Q: The target is a lipocalin-like domain-containing protein from Hyphomicrobiales: MARVSTFAKAFAGRWRIVEMDNWDNDVLDLVEEAHLTFQGTADGEIAFVALKGFLDVRYGARDGSACAEFSWEGQDESDPVCGRGWAALGSAGRLVGHIYVHNGDDSGFVCERD

The starting design is an antibody Fv: VH: QVQLQQSGAELVKPGASVKLSCKASGYDLDILAIYWVKQRPGQGLEWIGEIWLKKGRTNFNEKFKSKATLTVDKSSSTAYMQLSSLTSEDSAVYYCTRNSFQPYWGQGTLVTVSA VL: DIQMTQSPASLSVSVGETVTITCRASENINDDLAWYQQKQGKSPQLLVYAADNLADGVPSRFSGSGSGTQYSLKINSLQSEDFGSYYCQHSYTAPVTFGGGTKLEIK

Here is the predicted structure of the unmutated complex.
């Protein structure tokens, strides 16, 4: 559990989504500024385009990199949606990851810490 | 076994270019970024920039943006750094390392710029 | 850019002594701080990550502490193999920066 709290701290806070594989940058901030936010030991939020989801996060290490694996549920506009994803912590204030919509699309993403 | 293996020492003339390599083994390439560090003799460490091996995305220290070019060959899991327009200020040991909580460092490549 | 101010720049001590090296960041780096040891002619070796976590294989006489902008590396009961250079590093934002280093020499 000590390693889990260390990894949670490394991800903690708001990360701006600056690129996704499946959406052009000019639509990422359609409803609100696109972000991936980690909070506490298991909570978080993701928002991009018209999608908003709340995360259930499990932290760990993968090949020496800090990794957050999560499930999420929320809405795409008014439609209920859910799925899964992961993020890996880079250096210099960057994350890379992937989000999967259940029975739907998936996309890679890149985040920067402000 | 996890390793970063760097190319051998280089002796080059001012104004030339040099291309250094850093081969990664035992890593998950989807999450691997390699970053490069310069150390001049008797001096500290300077971060040059990084490259993410999966998509070749880069991020640079502005100080080195015009000096260094970072590339990747995914099929061989090898990151490259090209240093252009070499001067004596570029004589240094160059390390590659990975982004992680527990980074592994390459052994370093000595570049000597001499007329 | 976040500047890392490391002190002292050099230190001459005897085997068995206890040493503290400090590193101050110009802004909050949220414990994203590593400590490295470098022997002459060798690559840096990680001692501590995330401010206070010992890397694998590092002796327990090393410890890291601090938060926010103030961080320390402590070496209890110095051994002869502990002499060399020490650097702090943050990777909280680009660019990654290092402290200026501390050269630890035998008295």
């Amino acid at each position: 559990m000590a390693r889990v709290s260390t990894f949670a701290k490394a991800f903690a806070g708001r990360w701006r989504i600056v690129e996704m594989d499946n959406w052009d940058n000019d639509v990422l901030d359609l409803v609100e500024e696109a972000h991936l936010t980690f909070q506490g030991t298991a909570d978080g939020e993701i928002a991009f385009v018209a999608l908003k989801g709340f995360l259930d996060v499990r932290y760990g290490a993968r090949d020496g990199s800090a990794c957050a694996e999560f499930s999420w549920e929320g809405q795409d506009e008014s439609d209920p949606v859910c799925g899964r994803g992961w993020a890996a912590l880079g250096s210099a204030g960057r994350l890379v990851g992937h989000i999967y919509v259940h029975n739907g699309d998936d996309s890679g993403f890149v985040c920067e810490r402000d | 076994q996890v390793q970063l293996q760097q190319s051998g020492a280089e002796l080059v003339k001012p104004g030339a270019s040099v291309k250094l390599s850093c081969k990664a083994s035992g890593y998950d390439l989807d999450i691997l970024a390699i970053y490069w560090v310069k150390q001049r003799p008797g001096q500290g460490l300077e971060w040059i920039g990084e490259i993410w091996l999966k998509k070749g995305r880069t991020n640079f220290n502005e100080k080195f943006k015009s000096k260094a070019t970072l590339t990747v060959d995914k099929s061989s899991s090898t990151a490259y750094m090209q240093l252009s327009s070499l001067t004596s200020e570029d004589s240094a040991v160059y390390y590659c390392t990975r982004n992680s909580f527990q980074p592994y460092w390459g052994q370093g490549t000595l570049v000597t710029v001499s007329a | 850019d976040i500047q890392m101010t490391q002190s002292p720049a050099s230190l001459s001590v005897s085997v068995g002594e206890t040493v503290t090296i400090t590193c101050r960041a110009s802004e909050n780096i949220n414990d994203d701080l590593a400590w490295y040891q470098q022997k002459q002619g060798k690559s840096p070796q990680l001692l501590v990550y995330a401010a206070d976590n010992l890397a694998d294989g590092v002796p327990s006489r090393f410890s890291g502490s601090g938060s926010g902008t103030q961080y320390s590396l402590k070496i209890n009961s110095l051994q002869s193999e502990d002499f060399g250079s020490y650097y702090c590093q943050h990777s909280y934002t680009a660019p990654v920066t290092f402290g200026g280093g501390t050269k630890l020499e035998i008295k």

How does it sit?

A: All structures and binding effects here are computed by a model, and none is an experimental result. Numbering is sequential along each chain; antibody residues carry VH or VL, and unlabelled residues are the target's.

CDR-H1 and CDR-H3 meet the Arg62–Ser65 turn, while CDR-H2 lies over Gly90, Val96 and Val110 and reaches Glu19 and Asp21. CDR-L3 pairs with the backbone of Ala92 and Gly93, and the other VL loops touch the helix at Thr6 and Lys9.

Q: The first candidate is VH G26S, in CDR-H1, where glycine has no steady contact. Is it a gain or a loss for binding, in your view?

A: A predicted gain, so it becomes the incumbent, the design to beat. VH Ser26 hydrogen-bonds to Asp63, probably helping by offering the carboxylate a donor that glycine lacks.

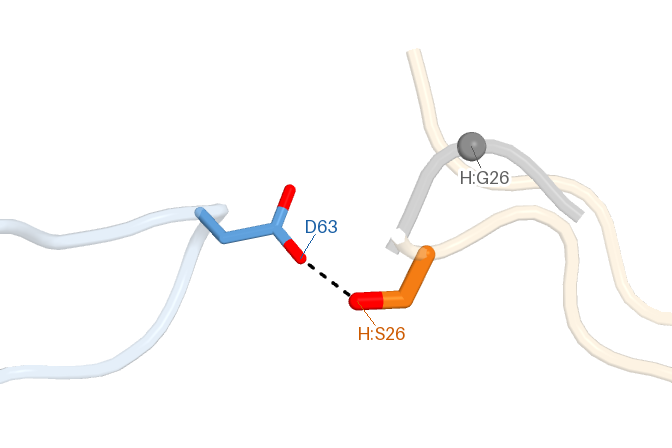
VH G26S beside Asp63, with the old side chain gray, the new one orange and target residues blue. Only one of the repeated predictions is pictured each time, with dashes for its possible hydrogen bonds; the text follows the consensus of the predictions, so the two can differ.

Q: VH A33F/N59Q changes a CDR-H1 alanine with no steady contact and a CDR-H2 asparagine resting on Arg94. Label it gain, loss or neutral.

A: A computed gain, and both mutations carry forward. VH Phe33 covers Gly90, Ser91 and Val96, while VH Gln59 only grazes Ser91 and Arg94. The ring plausibly fills space that alanine leaves empty, though the pairing prevents assigning credit.

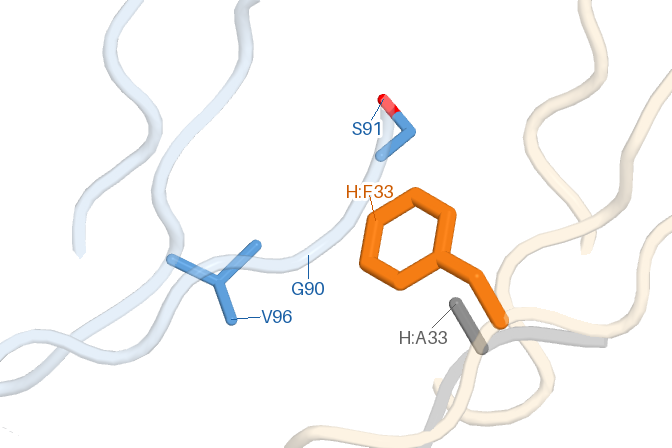
VH A33F with Gly90, Ser91 and Val96.

Q: VH Tyr35, in CDR-H1, lies against Ser91. If Y35I were the only difference from the incumbent, would binding stay the same?

A: No, it is predicted to increase, and the mutation stays. VH Ile35 still touches Ser91, and VH Phe33 and VH Gln59 now settle against Arg94. The smaller side chain may give its neighbors room.

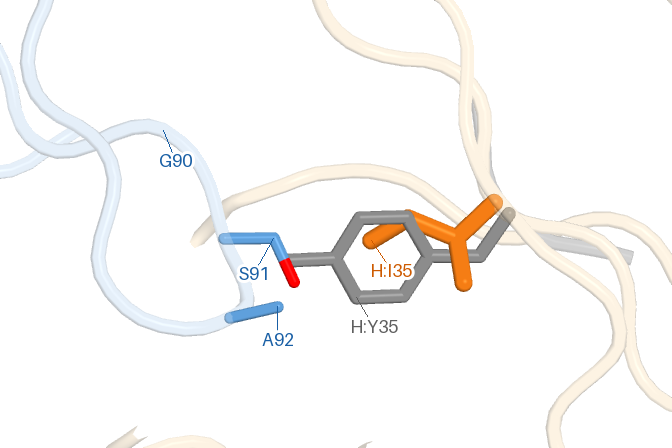
VH Y35I with Gly90, Ser91 and Ala92.

Q: Consider VH I35R/VL Y92W. The isoleucine touches Ser91; the CDR-L3 tyrosine lies on Arg113 and bonds through its backbone to Gly93 and Arg113. Gain or loss?

A: Seemingly a loss, by the prediction. VL Trp92 keeps the tyrosine's contacts, while VH Arg35 swaps Ser91 packing for a hydrogen bond to the Gly90 backbone. Burying a long, charged side chain may be costly, but either mutation could be responsible.

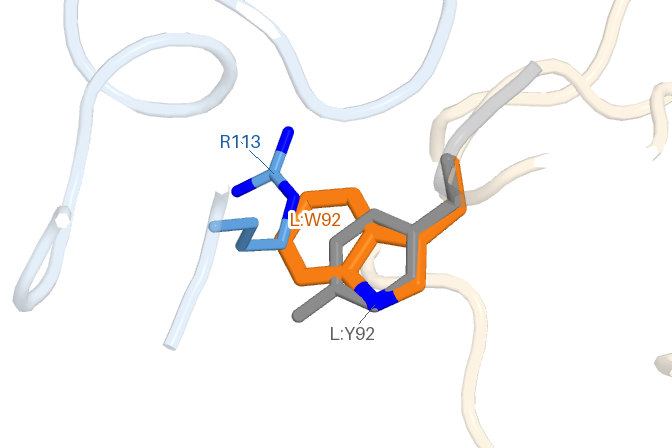
VL Y92W beside Arg113.

Q: VH Asp28, in CDR-H1, forms a salt bridge with Arg62, rests on Asp63 and bonds to it through its backbone. How would you label D28H?

A: A predicted loss. VH His28 makes no lasting contact, and CDR-H3 loses hydrogen bonds to Gly64 and Ser65. The aspartate's pairing with Arg62 likely helps hold this turn against the antibody.

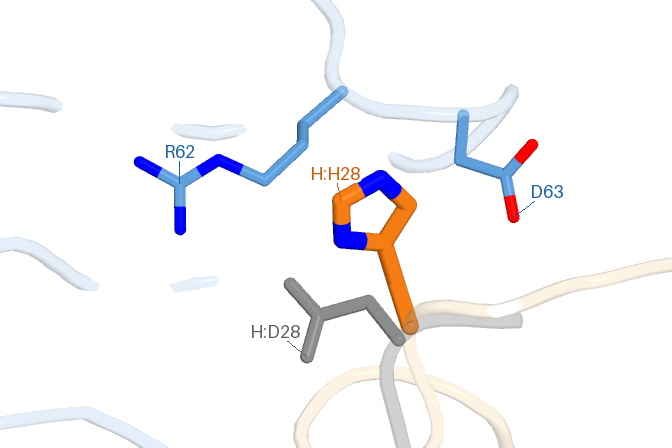
VH D28H with Arg62 and Asp63.

Q: VH Phe33 covers Gly90, Arg94 and Val96. With F33W alone, would binding stay the same?

A: Yes, roughly, in the model, so phenylalanine remains. VH Trp33 keeps Arg94 and Val96 but leaves Gly90; the larger ring apparently finds nothing more to cover.

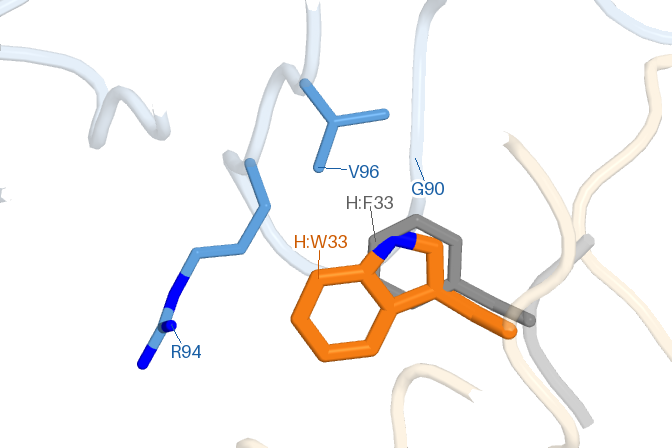
VH F33W with Gly90, Arg94 and Val96.

Q: VH Arg57, in CDR-H2, forms salt bridges with Glu19 and Glu112, touches Val110 and sits near Arg94. Is R57L a gain or a loss?

A: A predicted gain, giving a new incumbent. VH Leu57 nestles against Arg94 and Val110, and VH Gln59 picks up a hydrogen bond to the Ala92 backbone. Nonpolar packing and relief from repulsion by Arg94 probably outweigh the lost salt bridges.

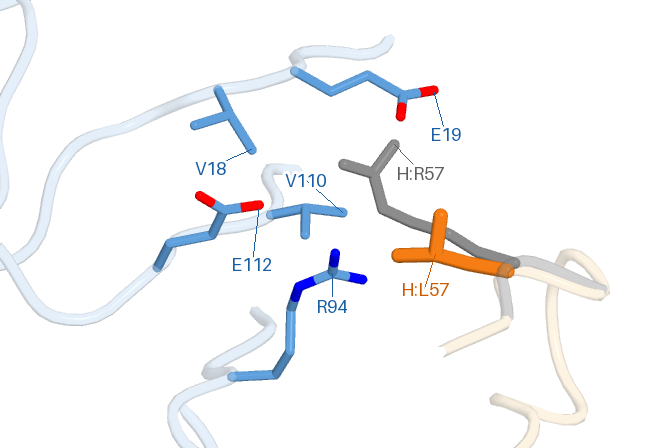
VH R57L with Val18, Glu19, Arg94, Val110 and Glu112.

Q: Label VH Q59E/VL A94I. The glutamine touches Arg94 and bonds to the Ala92 backbone; the CDR-L3 alanine pairs backbone to backbone with Ala92.

A: A computed loss. VH Glu59 gains a salt bridge with Arg94 and VL Ile94 presses on Ala92, but both lose their hydrogen bonds to Ala92, as does VL Ser91. Those bonds may matter more than the new charge pair, though neither mutation is isolated.

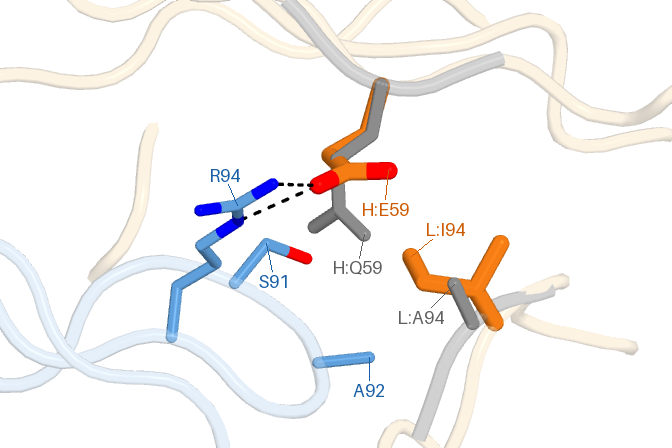
VH Q59E/VL A94I with Ser91, Ala92 and Arg94.

Q: VH Phe101, in CDR-H3, contacts Thr6, Phe7, Ala10 and Ala66. Would F101Y leave binding unchanged?

A: Yes, it is expected to be about the same, and the incumbent stands. VH Tyr101 keeps Phe7 but shifts toward Ala61, Gly64 and Ser65, pairing with the Gly64 backbone. It seems to trade one set of contacts for a comparable one.

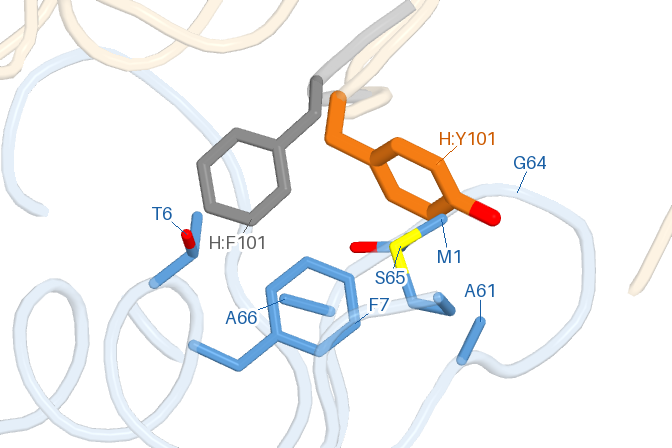
VH F101Y with Met1, Thr6, Phe7, Ala61, Gly64, Ser65 and Ala66.

Q: VH D28E/R98S changes the aspartate at Arg62 and Asp63, plus a CDR-H3 arginine that lies on Gly64 and bonds to Ser65 and the Asp63 backbone. Gain or loss?

A: A large predicted loss. VH Glu28 still touches Arg62 and Asp63 but without the salt bridge or hydrogen bond, and VH Ser98 has no steady contact. Weakening both holds on the same turn may explain the size of the drop.

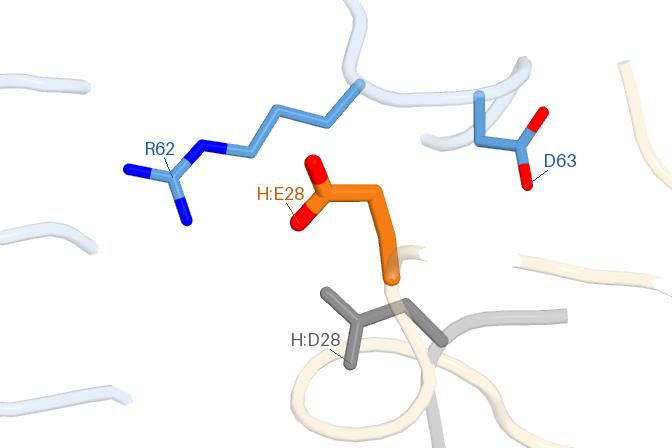
VH D28E with Arg62 and Asp63.

Q: VH R98H/VL N53L changes that same arginine and a CDR-L2 asparagine that only brushes Ala2 and Thr6. Which label applies?

A: Loss, as modelled. VL Leu53 rests on Thr6, but VH His98 scarcely reaches Asp63, and VH Asp28 and VH Ile31 lose their packing there. Histidine is probably too short to replace arginine, although the pair cannot be separated.

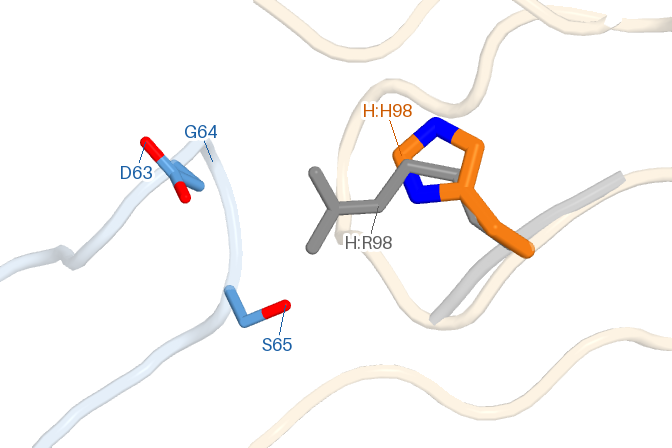
VH R98H with Asp63, Gly64 and Ser65.

Q: VH F33A/Q59N restores the starting residues, replacing the ring on Gly90, Arg94 and Val96 and the glutamine at Ala92 and Arg94. Would binding hold steady?

A: No, it is predicted to decrease. VH Ala33 has no lasting contact, and VH Asn59 keeps Arg94 but loses the Ala92 bond. This supports the earlier joint gain without showing which position matters more.

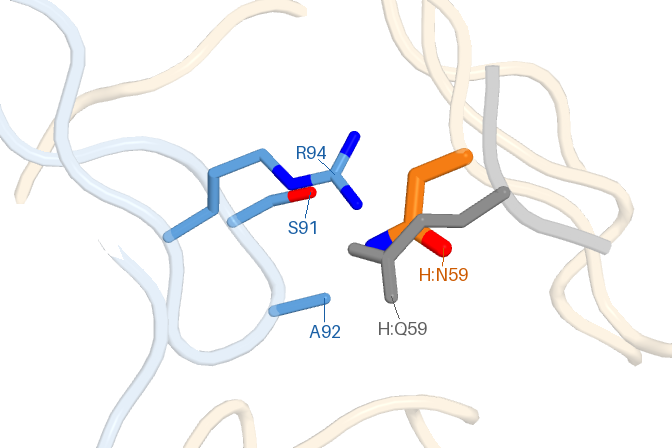
VH Q59N with Ser91, Ala92 and Arg94.

Q: VH Trp52, in CDR-H2, spans Val96 and Val110. Is W52Y a gain or a loss?

A: Seemingly neither; the prediction is a wash, and tryptophan stays. VH Tyr52 retains only Val96, perhaps sufficient because VH Leu57 also covers Val110.

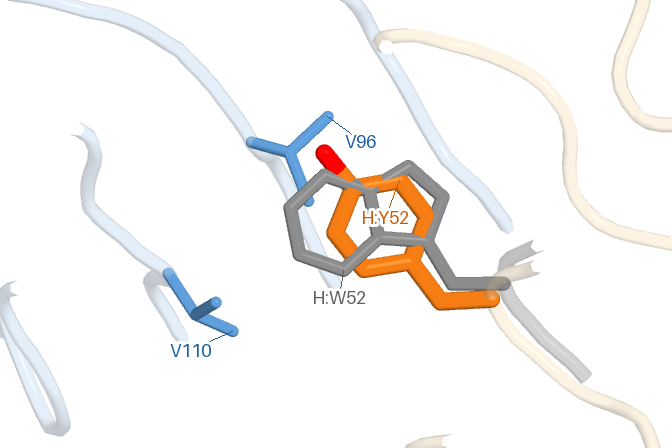
VH W52Y with Val96 and Val110.

Q: Label VH R98E, which changes only the arginine contacting Asp63, Gly64 and Ser65.

A: A predicted loss. VH Glu98 makes no steady contact, and neighboring contacts with Asp63 and Ser65 fall away. Glutamate cannot donate the arginine's hydrogen bonds and may be repelled by Asp63. This isolates the position and fits the serine and histidine results.

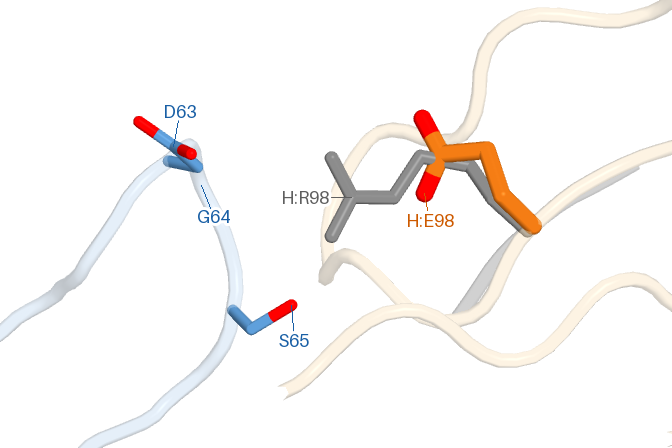
VH R98E with Asp63, Gly64 and Ser65.

Q: VH Asn99, in CDR-H3, bonds to Ser65 and the Leu89 backbone and touches Gly90. Would binding stay the same with N99Y?

A: No, the computed binding falls. VH Tyr99 lies along Leu89, Gly90 and Ser91 but loses the hydrogen bonds, and VH Ile35 leaves Ser91. A compact amide apparently suits this polar spot better than a ring.

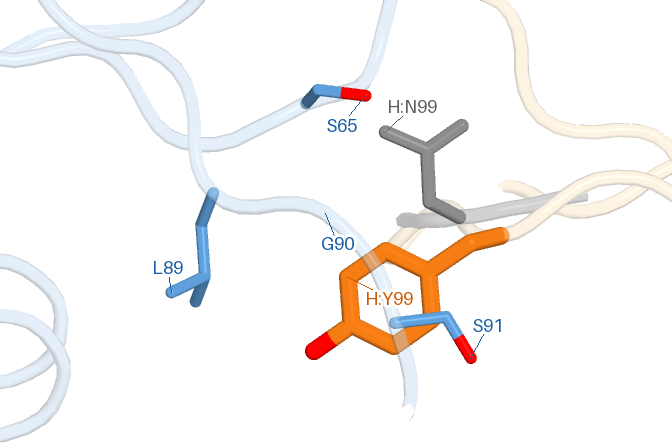
VH N99Y with Ser65, Leu89, Gly90 and Ser91.

Q: VH Ile31, in CDR-H1, touches Arg62, Asp63, Trp86 and Ala88. Is I31T a gain or a loss?

A: Neither, by the prediction, so isoleucine remains. VH Thr31 keeps Trp86 and Ala88 and exchanges the other packing for hydrogen bonds to Ser65, apparently an even trade.

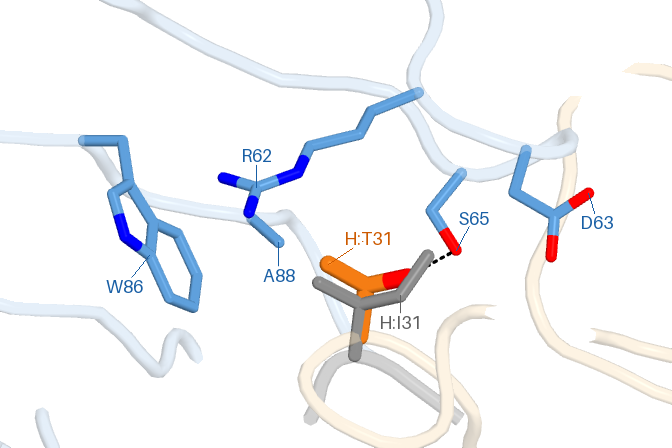
VH I31T with Arg62, Asp63, Ser65, Trp86 and Ala88.

Q: Which design is best overall?

A: The one carrying VH G26S/A33F/Y35I/R57L/N59Q, with VL unchanged. Its modelled interface is confident and its predicted binding far better than at the start, although the VH Ser26 bond to Asp63 no longer appears.

Its sequence is: VH: QVQLQQSGAELVKPGASVKLSCKASSYDLDILFIIWVKQRPGQGLEWIGEIWLKKGLTQFNEKFKSKATLTVDKSSSTAYMQLSSLTSEDSAVYYCTRNSFQPYWGQGTLVTVSA VL: DIQMTQSPASLSVSVGETVTITCRASENINDDLAWYQQKQGKSPQLLVYAADNLADGVPSRFSGSGSGTQYSLKINSLQSEDFGSYYCQHSYTAPVTFGGGTKLEIK

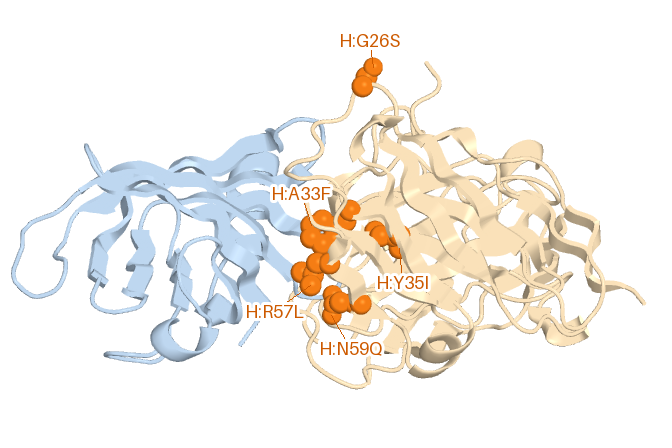
The final complex, with the target pale blue, the binder pale orange and side chains that differ from the start as orange spheres.

Q: What does this target want from a binder?

A: At the Arg62–Ser65 turn, the predictions favor specific polar partners: VH Asp28 for Arg62, VH Arg98 for the Asp63 backbone and Ser65, and VH Asn99 for Ser65 and Leu89.

Across Gly90, Ser91, Arg94, Val96 and Val110, they favor uncharged packing: aromatic rings at VH 33 and 52, and medium aliphatic side chains at VH 35 and 57. Ala92 and Gly93 suit backbone hydrogen bonds from CDR-L3, with VH Gln59 also bonding to Ala92. VH 101 accepts phenylalanine or tyrosine against Phe7, and VH 31 isoleucine or threonine against Trp86.

The predictions argue against replacing the polar partners at the turn, placing arginine beside Arg94, or giving up hydrogen bonds to Ala92 for extra bulk or a salt bridge.